Designing a nanobody against a bacterial PhoU homolog

A helical surface that mixes charged and nonpolar side chains poses a chemical dilemma: covering its hydrophobic patches also strips water from the charges beside them. The site considered here, on a bacterial homolog of the phosphate-specific transport system accessory protein PhoU, is such a surface, with leucines and isoleucines lying among glutamates. All structures and binding outcomes below come from computation and would need testing by experiment.

Target sequence: MKKASEIGHTVKAFDEDLGGLRALICEMGGLTEIALTSTLEALIHSNKELAAQIVEKDKEIDALEIEAERVAMRIISLRAPLADDLRDVIAAMKISGILERMADYAKNIAKRVPILQNMVSIHPVPVLPVMGEMVSEMVRNVLDAYAARDPKKALHVAEYDMEVDGLYNNLFRILLTYMMEDSGRISTCIHLMFIAKNLERIGDHATNIAEMVYFAATGKQMPERTRGKDLLASEGS

Starting nanobody (VHH): EVQLVESGGGVVQPGGSLRLSCVASRITVSSRSMAWYRQTPGNQRDWLATIYRLGITLYADSVKGRFTVSRDNAKNTVYLQMNSLRPEDTALYYCRDGFGEYWGQGTLVTVSS

In silico complex, binder last:
């Protein structure tokens, strides 16, 4: 009787600690999504003031990563979680680090905004806003998959990364052609390539989160090289 | 087609307040970022404020503390509450899909004594 009451109280306290950690990850995810979308707004509209605010706001994401790590370590130390629950805590720690790196890539893009305004030509390639929208959608969807523990949504995010890779390759070829046509465009094109690479990196990191969500939910590793073959077989497309 | 319709502009004395509205059709304001801009005669459009999908807001320094962006998801409407208005706030005010191509037609705000 006392034992059943104590077990129920202990499980409730542990669930509250896990819920707090998940809330931190979701808050970091929201700030990372905003960092990415506001960076794209600043880039597309040449908004130096918004770009500066994004760089400053990155401190909030850094602070949340530190807090998430501290909470995760406290849970491990005080609760001695078993295999499945330990996996969830470790995944949250790893996801917090990935989100901070994604926010850093967004900050790196924002830092190019004032530089591009000072250059000979600042006409964005039309593919770049499309790529940005696709990566923003990946980030939103992978965070929703984390919150819902949804391995199917996580797989869909990983599939979508192939489309981002395709746009990156197209943009890379377009920018190379511009540089070959006019050496005066080289500096601008290099910065645009840097921006595109940072967007591709964010997509890769969203895929890494998706892999962790899939593993946490299923106990199995997401198929990396054969992901498309497995998904095609299961999708029947 | 996507449409954004601004309203609520008018003539107001310095120190007064106005609330602008932006009613959206064919897009959902809660699923994307929405921004307010203004344009004074002979000048470029200036960014004022953005509200993001999760409800976080960012403001230009010139309006921070005086202007507030918000939305009503049920009405698919974005608002700009403008307080402590000054003559230099006289402009044509626009709402926009954050980094998309869709502009409203604008609503005129005149701040004069």

Residues are numbered sequentially along each chain, not by an antibody scheme. Those of the target are always labelled as such, and all others belong to the binder. Each variant is built on and compared with the template, the best design so far, which at first is the starting nanobody.

1. With Arg53→Leu in CDR2 and Phe99→Leu in CDR3, the binder is predicted to grip the target less well. In the template, Arg53 forms a salt bridge with target Glu33 and lies against target Arg140 despite their like charges. Phe99 rests on target Leu40, Glu41, Ile44 and Glu133. The variant cannot be placed reliably on the target, so its contacts are unknown. Leucine cannot make the salt bridge, which may account for the loss.

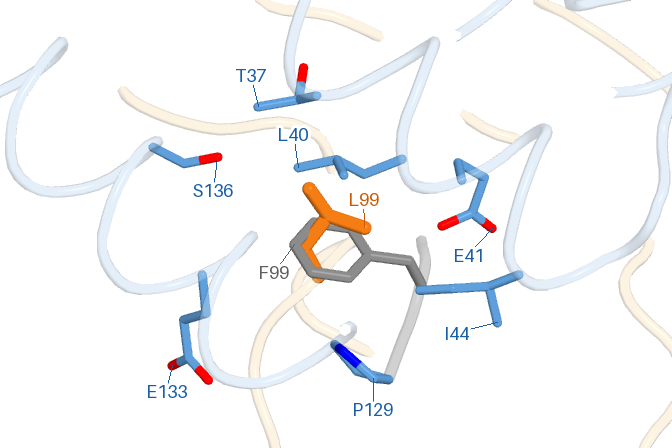
Phe99→Leu, with the old side chain in gray, the new one in orange and target residues including Leu40, Glu41, Ile44 and Glu133 in blue. Only one of the repeated predictions is pictured each time, with dashes for its possible hydrogen bonds; some don't hold up in repeat predictions, and the text doesn't count them.

2. With Phe99→Gln and Gly100→His introduced in CDR3, the computed affinity falls. Glutamine puts a polar amide where the phenyl ring covers target Leu40 and Ile44, and histidine adds bulk where glycine only grazes target His45. No dependable binding arrangement emerges, perhaps because the loop loses hydrophobic surface or the flexibility of glycine.

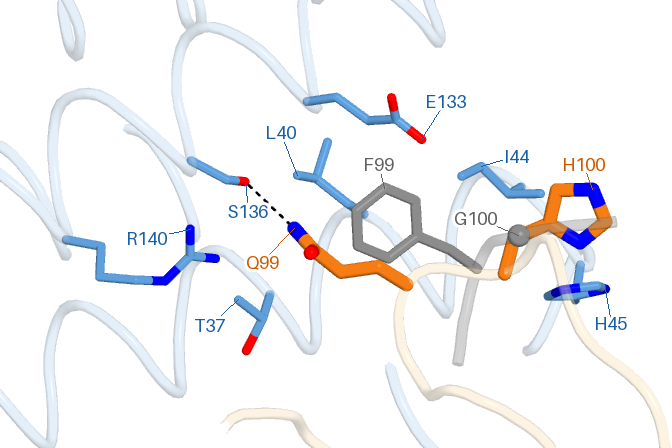
Phe99→Gln and Gly100→His beside target Leu40, Ile44, His45 and Glu133.

3. With Tyr52→Asn in CDR2 and Phe99→Leu in CDR3, the design is predicted to rank above the template as a binder. Tyr52 contacts target Ile34 and Ser38 and hydrogen bonds to target Glu41. The shorter Asn52 stays against target Ile34 but bonds to the backbone of target Gly30, while Leu99 retains the contacts with target Leu40 and Glu41.

The surroundings adjust as well. Target Glu41 loses its packing and hydrogen bond with Thr50 but gains a bond from framework Tyr37. Arg53 settles against target Glu33 and adds a salt bridge to target Asp144, and framework Trp47 leaves target Asn47. This exchange of polar partners may explain the gain, although neither edit is tested alone and Leu99 also appears in the unfavorable variant 1. Both edits are carried into the new template.

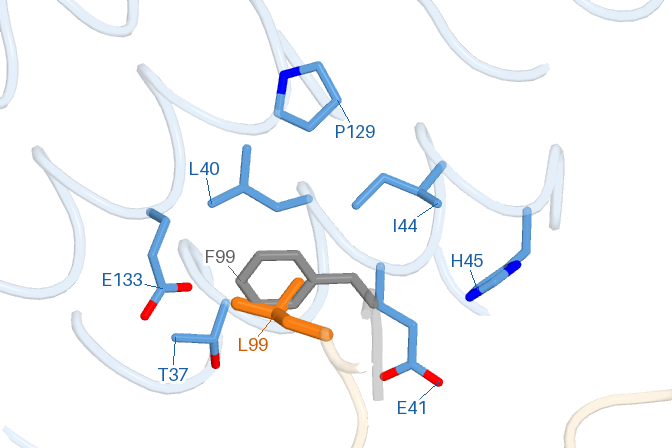
Phe99→Leu among target Thr37, Leu40, Glu41 and Ile44.

4. With Ser33→Tyr in CDR1 and Arg96→Lys in CDR3, the modelled grip is about the same. Ser33 only brushes target Thr37, whereas tyrosine lies against target Thr37 and Ser38 and hydrogen bonds to the latter. Lys96 trades the arginine's packing and hydrogen bond with target His45 for packing and a salt bridge with target Glu41. Gains and losses may cancel, and the template is kept.

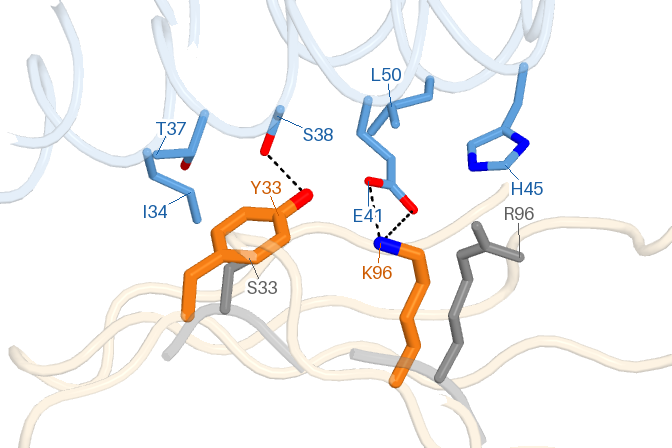
Ser33→Tyr and Arg96→Lys with target Thr37, Ser38, Glu41 and His45.

5. With Ala35→Arg in CDR1 and Arg96→Gln in CDR3, the predicted affinity falls sharply. Ala35 lightly touches target Glu41, so a positive charge might seem complementary, yet the variant finds no convincing fit. Arginine may be too long for the space, and glutamine may fail to preserve the bond between Arg96 and target His45.

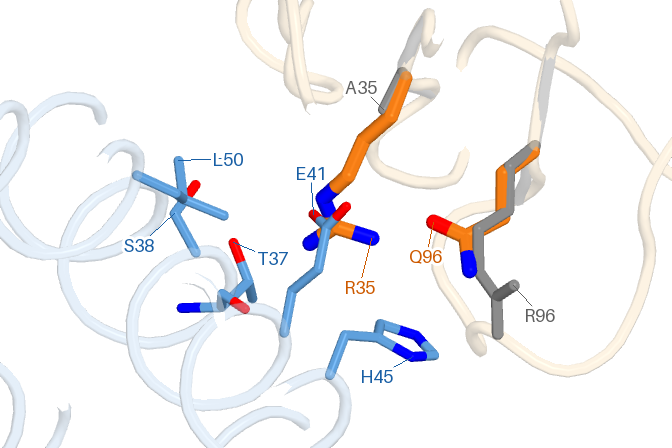
Ala35→Arg and Arg96→Gln laid onto the template's pose, near target Ser38, Glu41 and His45.

6. With Gly98→Ile and Leu99→Lys in CDR3, the design is expected to rank far below the template as a binder. Gly98 makes only slight contact with target Glu41, while Leu99 covers that residue and target Leu40. The new contacts cannot be established. A branched residue may restrict the loop, and a charged amine is a poor chemical match for the target's leucine.

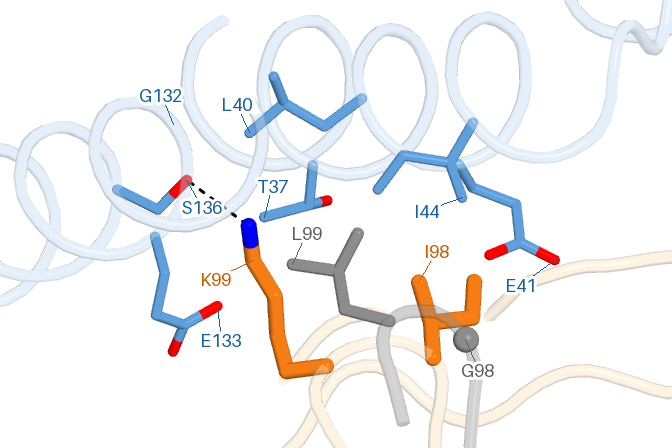
Gly98→Ile and Leu99→Lys near target Leu40, Glu41, Ile44 and Glu133.

7. With Thr50→Phe and Asn52→Tyr in CDR2, the binder is predicted to hold the target far less well. Thr50 sits just within reach of target Ile34, Ser38 and Glu41, and Asn52 bonds to the backbone of target Gly30. The variant's placement is uncertain. Tyr52 fits in the starting design, but it touches the same target residues that Thr50 now approaches, so rings at both positions may compete for room.

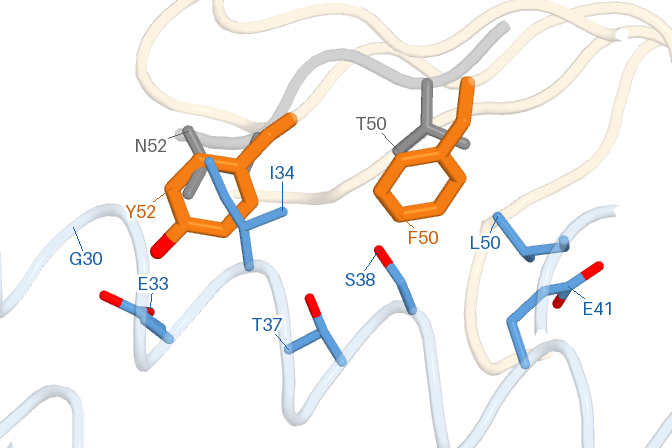
Thr50→Phe and Asn52→Tyr with target Gly30, Ile34, Ser38 and Glu41.

8. With Arg53→Lys in CDR2 and Gly98→Lys in CDR3, the computed affinity drops steeply. No trustworthy complex is obtained. Lysine keeps the charge of Arg53 but lacks its broad guanidinium group, which may be needed to bridge target Glu33 and Asp144 together. Alternatively, the loop may not tolerate a side chain at position 98, even a positive one near target Glu41.

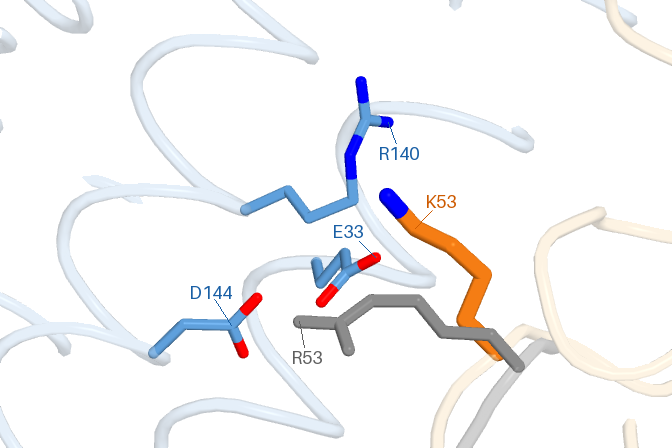
Arg53→Lys laid onto the template's pose, beside target Glu33, Arg140 and Asp144.

9. With Gly98→Tyr and Leu99→Tyr in CDR3, predicted binding ranks well below that of the template. Large rings replace a compact pair beside target Leu40 and Glu41, and no clear binding geometry results. Since position 99 accommodates phenylalanine in the starting design, suspicion falls on the lost glycine or the added hydroxyl at 99, but these effects cannot be separated.

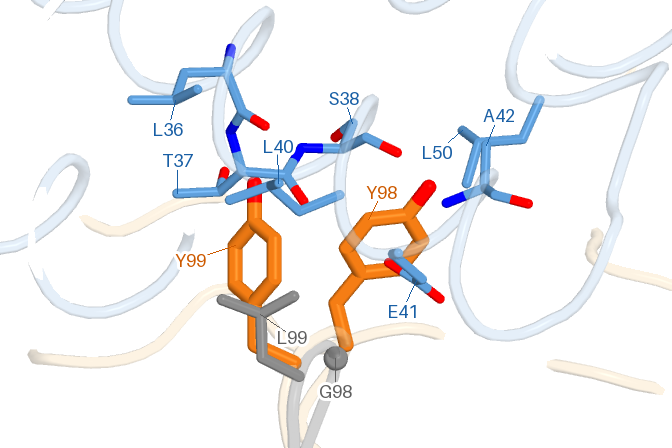
Gly98→Tyr and Leu99→Tyr superimposed on the template's pose, near target Thr37, Leu40 and Glu41.

10. With Arg53→Asn and Ile56→Phe in CDR2, the modelled grip weakens. Phe56 keeps the isoleucine's contacts with target Gly30, Leu31 and Ile34 and extends to target Glu27, while Asn52 gains a hydrogen bond to target Glu33. Asn53, however, scarcely reaches target Glu33 and Arg140, and the salt bridges to target Glu33 and Asp144 disappear. The added contacts apparently do not repay the lost charge pairing.

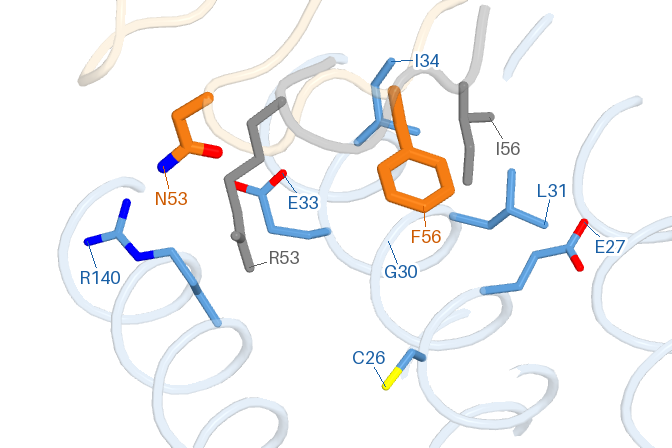
Arg53→Asn and Ile56→Phe with target Glu27, Gly30, Glu33, Ile34 and Arg140.

11. With Asn52→Tyr and Leu58→Gly introduced in CDR2, the expected affinity falls a long way. In the template, Leu58 lies against target Ile34 and Lys57, and glycine has no side chain to offer them. The variant cannot be positioned with confidence, but losing this packing along with the bond from Asn52 to target Gly30 is a plausible cause.

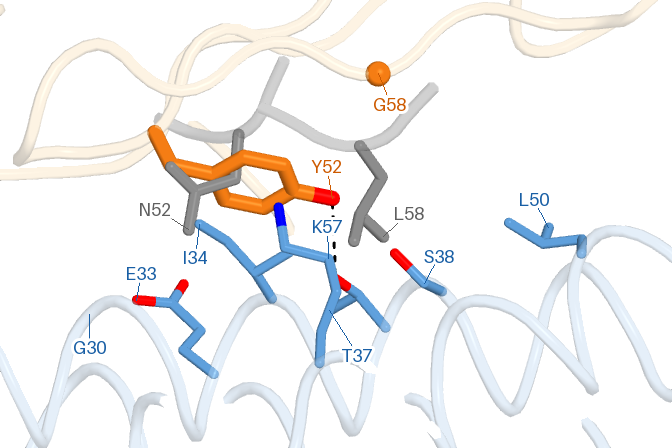
Asn52→Tyr and Leu58→Gly near target Gly30, Ile34 and Lys57.

12. With Thr50→Val and Thr57→Glu in CDR2, the design is predicted to rank below the template as a binder. Val50 makes fuller contact with target Ile34 than threonine does, and Glu57 preserves the backbone hydrogen bond to target Lys57. Nearby, Leu54 gains contact with target Gly30 as Ile56 loses target Leu31. These contacts do not readily explain the decline.

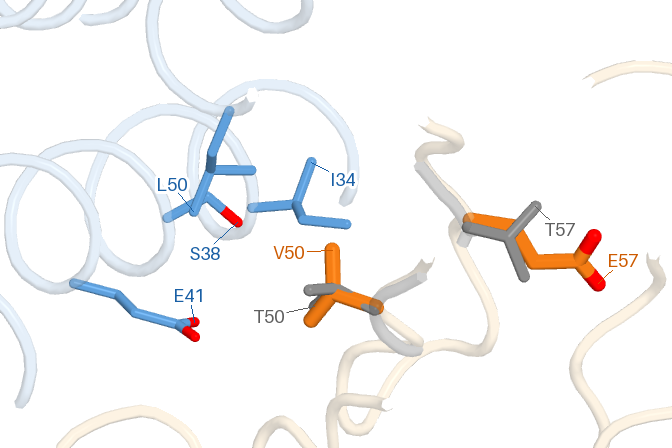
Thr50→Val and Thr57→Glu with target Ile34, Ser38, Glu41 and Leu50.

13. With Asn52→Tyr and Leu58→Glu in CDR2, the predicted grip is much weaker. Glutamate could in principle pair with target Lys57, but no reliable structure supports this. The edit would also put a charge where leucine covers target Ile34, while the tyrosine again removes the amide that bonds to target Gly30.

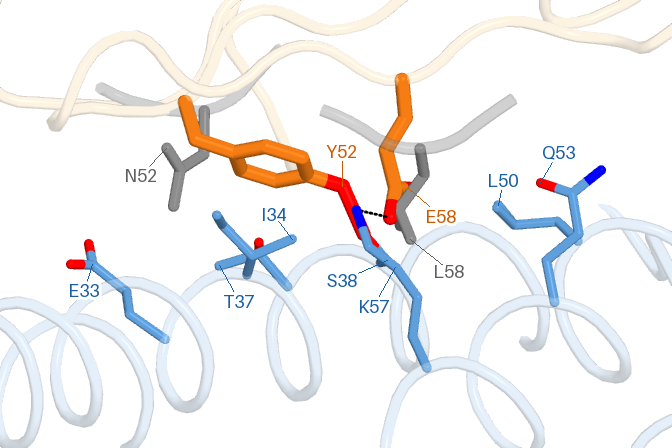
Asn52→Tyr and Leu58→Glu beside target Ile34, Gln53 and Lys57.

14. With Asn52→Phe and Leu58→Asn introduced in CDR2, the computed affinity falls greatly. The binding mode is unresolved. A phenyl ring cannot replace the hydrogen bond to target Gly30, and asparagine offers target Ile34 less nonpolar surface than leucine. Positions 52 and 58 change together, as in variants 11 and 13, so either or both may be responsible.

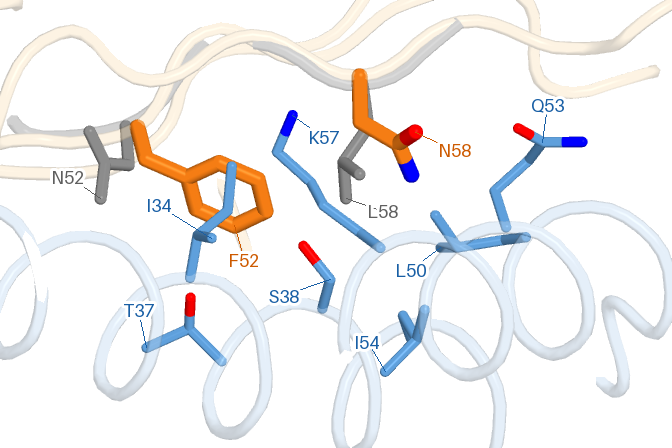
Asn52→Phe and Leu58→Asn laid onto the template's pose, near target Ile34, Ser38, Gln53 and Lys57.

15. With Ser33→Ala in CDR1 and Ile56→Val in CDR2, the binder is expected to rank above the template. Ala33 skims target Thr37 as serine does, and Val56 keeps the contacts with target Gly30, Leu31 and Ile34. Leu54 now rests on target Gly30, which may mean that the trimmed loop seats more closely. That contact also appears in variants 4 and 12 without a net gain, so the explanation is incomplete. This variant becomes the template.

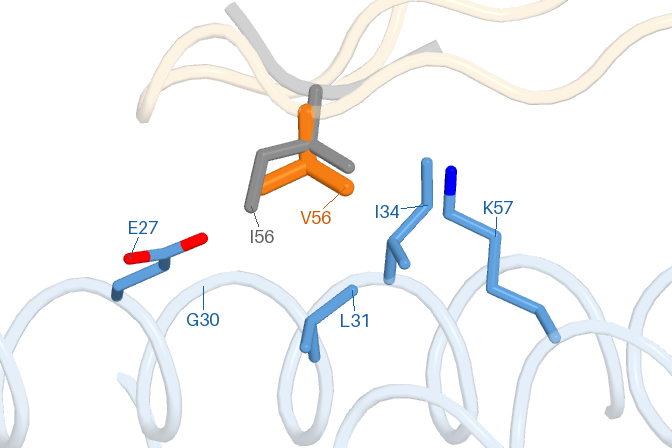
Ile56→Val among target Gly30, Leu31 and Ile34.

16. With Asn52→Lys and Thr57→Asp in CDR2, the binder is predicted to grip far less tightly. Asn52 touches target Ile34 and bonds to target Gly30, and a long, charged lysine may not fit that niche. Thr57 makes a backbone hydrogen bond to target Lys57, which aspartate could in principle retain. Without a credible model of the complex, neither edit can be singled out.

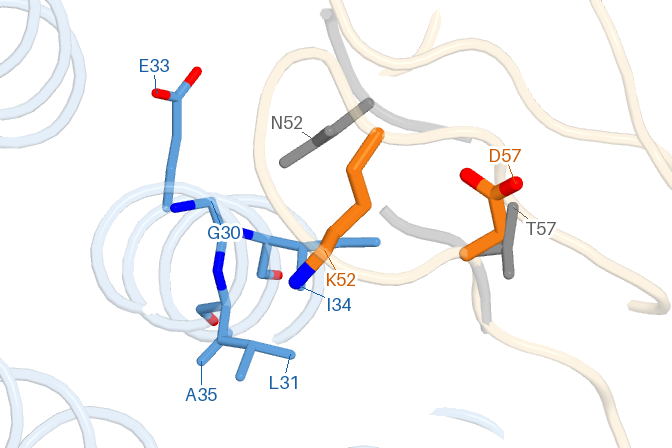
Asn52→Lys and Thr57→Asp superimposed on the template's pose, near target Gly30, Glu33 and Ile34.

17. With Ala35→Ser in CDR1 and Leu54→Phe in CDR2, the predicted affinity rises. The serine hydroxyl turns a marginal contact with target Glu41 into a hydrogen bond while adding little bulk. Phe54 keeps the leucine's contact with target Gly30, where the lack of a side chain leaves room for a ring, and spreads onto target Glu33 and Leu143. Either gain, or both, may outweigh the contact lost between Val56 and target Leu31. Both edits are retained.

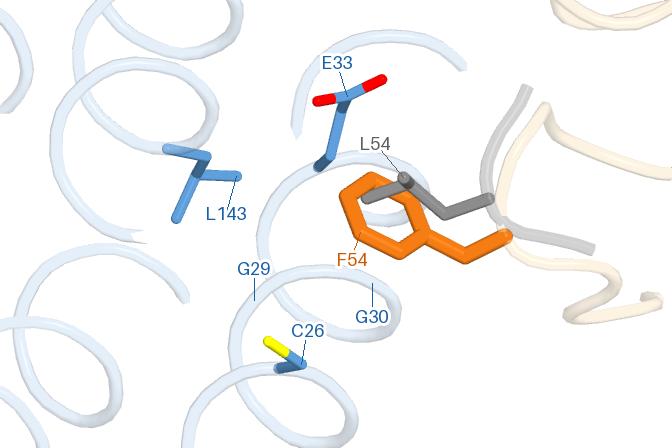
Leu54→Phe beside target Gly30, Glu33 and Leu143.

Variant 17 is the best design overall. It carries Ser33→Ala, Ala35→Ser, Tyr52→Asn, Leu54→Phe, Ile56→Val and Phe99→Leu. Its interface is modelled with confidence, and it is predicted to bind far better than the starting nanobody.

Final sequence: EVQLVESGGGVVQPGGSLRLSCVASRITVSSRAMSWYRQTPGNQRDWLATINRFGVTLYADSVKGRFTVSRDNAKNTVYLQMNSLRPEDTALYYCRDGLGEYWGQGTLVTVSS

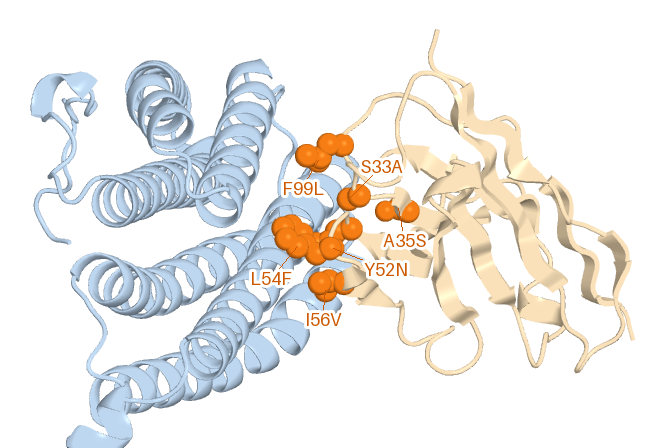
The whole final complex, with the target in pale blue, the binder in pale orange and side chains that differ from the start as orange spheres.

The predictions favor a binder whose CDR2 fits closely around target Gly30 and Ile34. This means a small hydrogen-bonding amide at 52, an aromatic ring at 54, and aliphatic side chains at 56 and 58, with arginine at 53 to bridge target Glu33 and Asp144. Target Glu41 is well served by neutral hydroxyls, from Ser35 and Tyr37. In CDR3, the favored arrangement has Arg96 on target His45, glycine at 98, and leucine at 99 over target Thr37, Leu40 and Glu41. Framework residues, untested by these edits, complete the interface, notably Trp47 against target Glu49, Leu50 and Gln53.

Because the edits come in pairs, the cautions for individual positions are inferences. The predictions disfavor replacing Arg53 or Gly98, putting polar residues at 99, removing the hydrophobic side chain at 58, and crowding positions 35, 50 and 52 with large groups. Although the site is acidic, they give no support to simply adding positive charge, and instead favor side chains matched in size and polarity to the patch each one meets.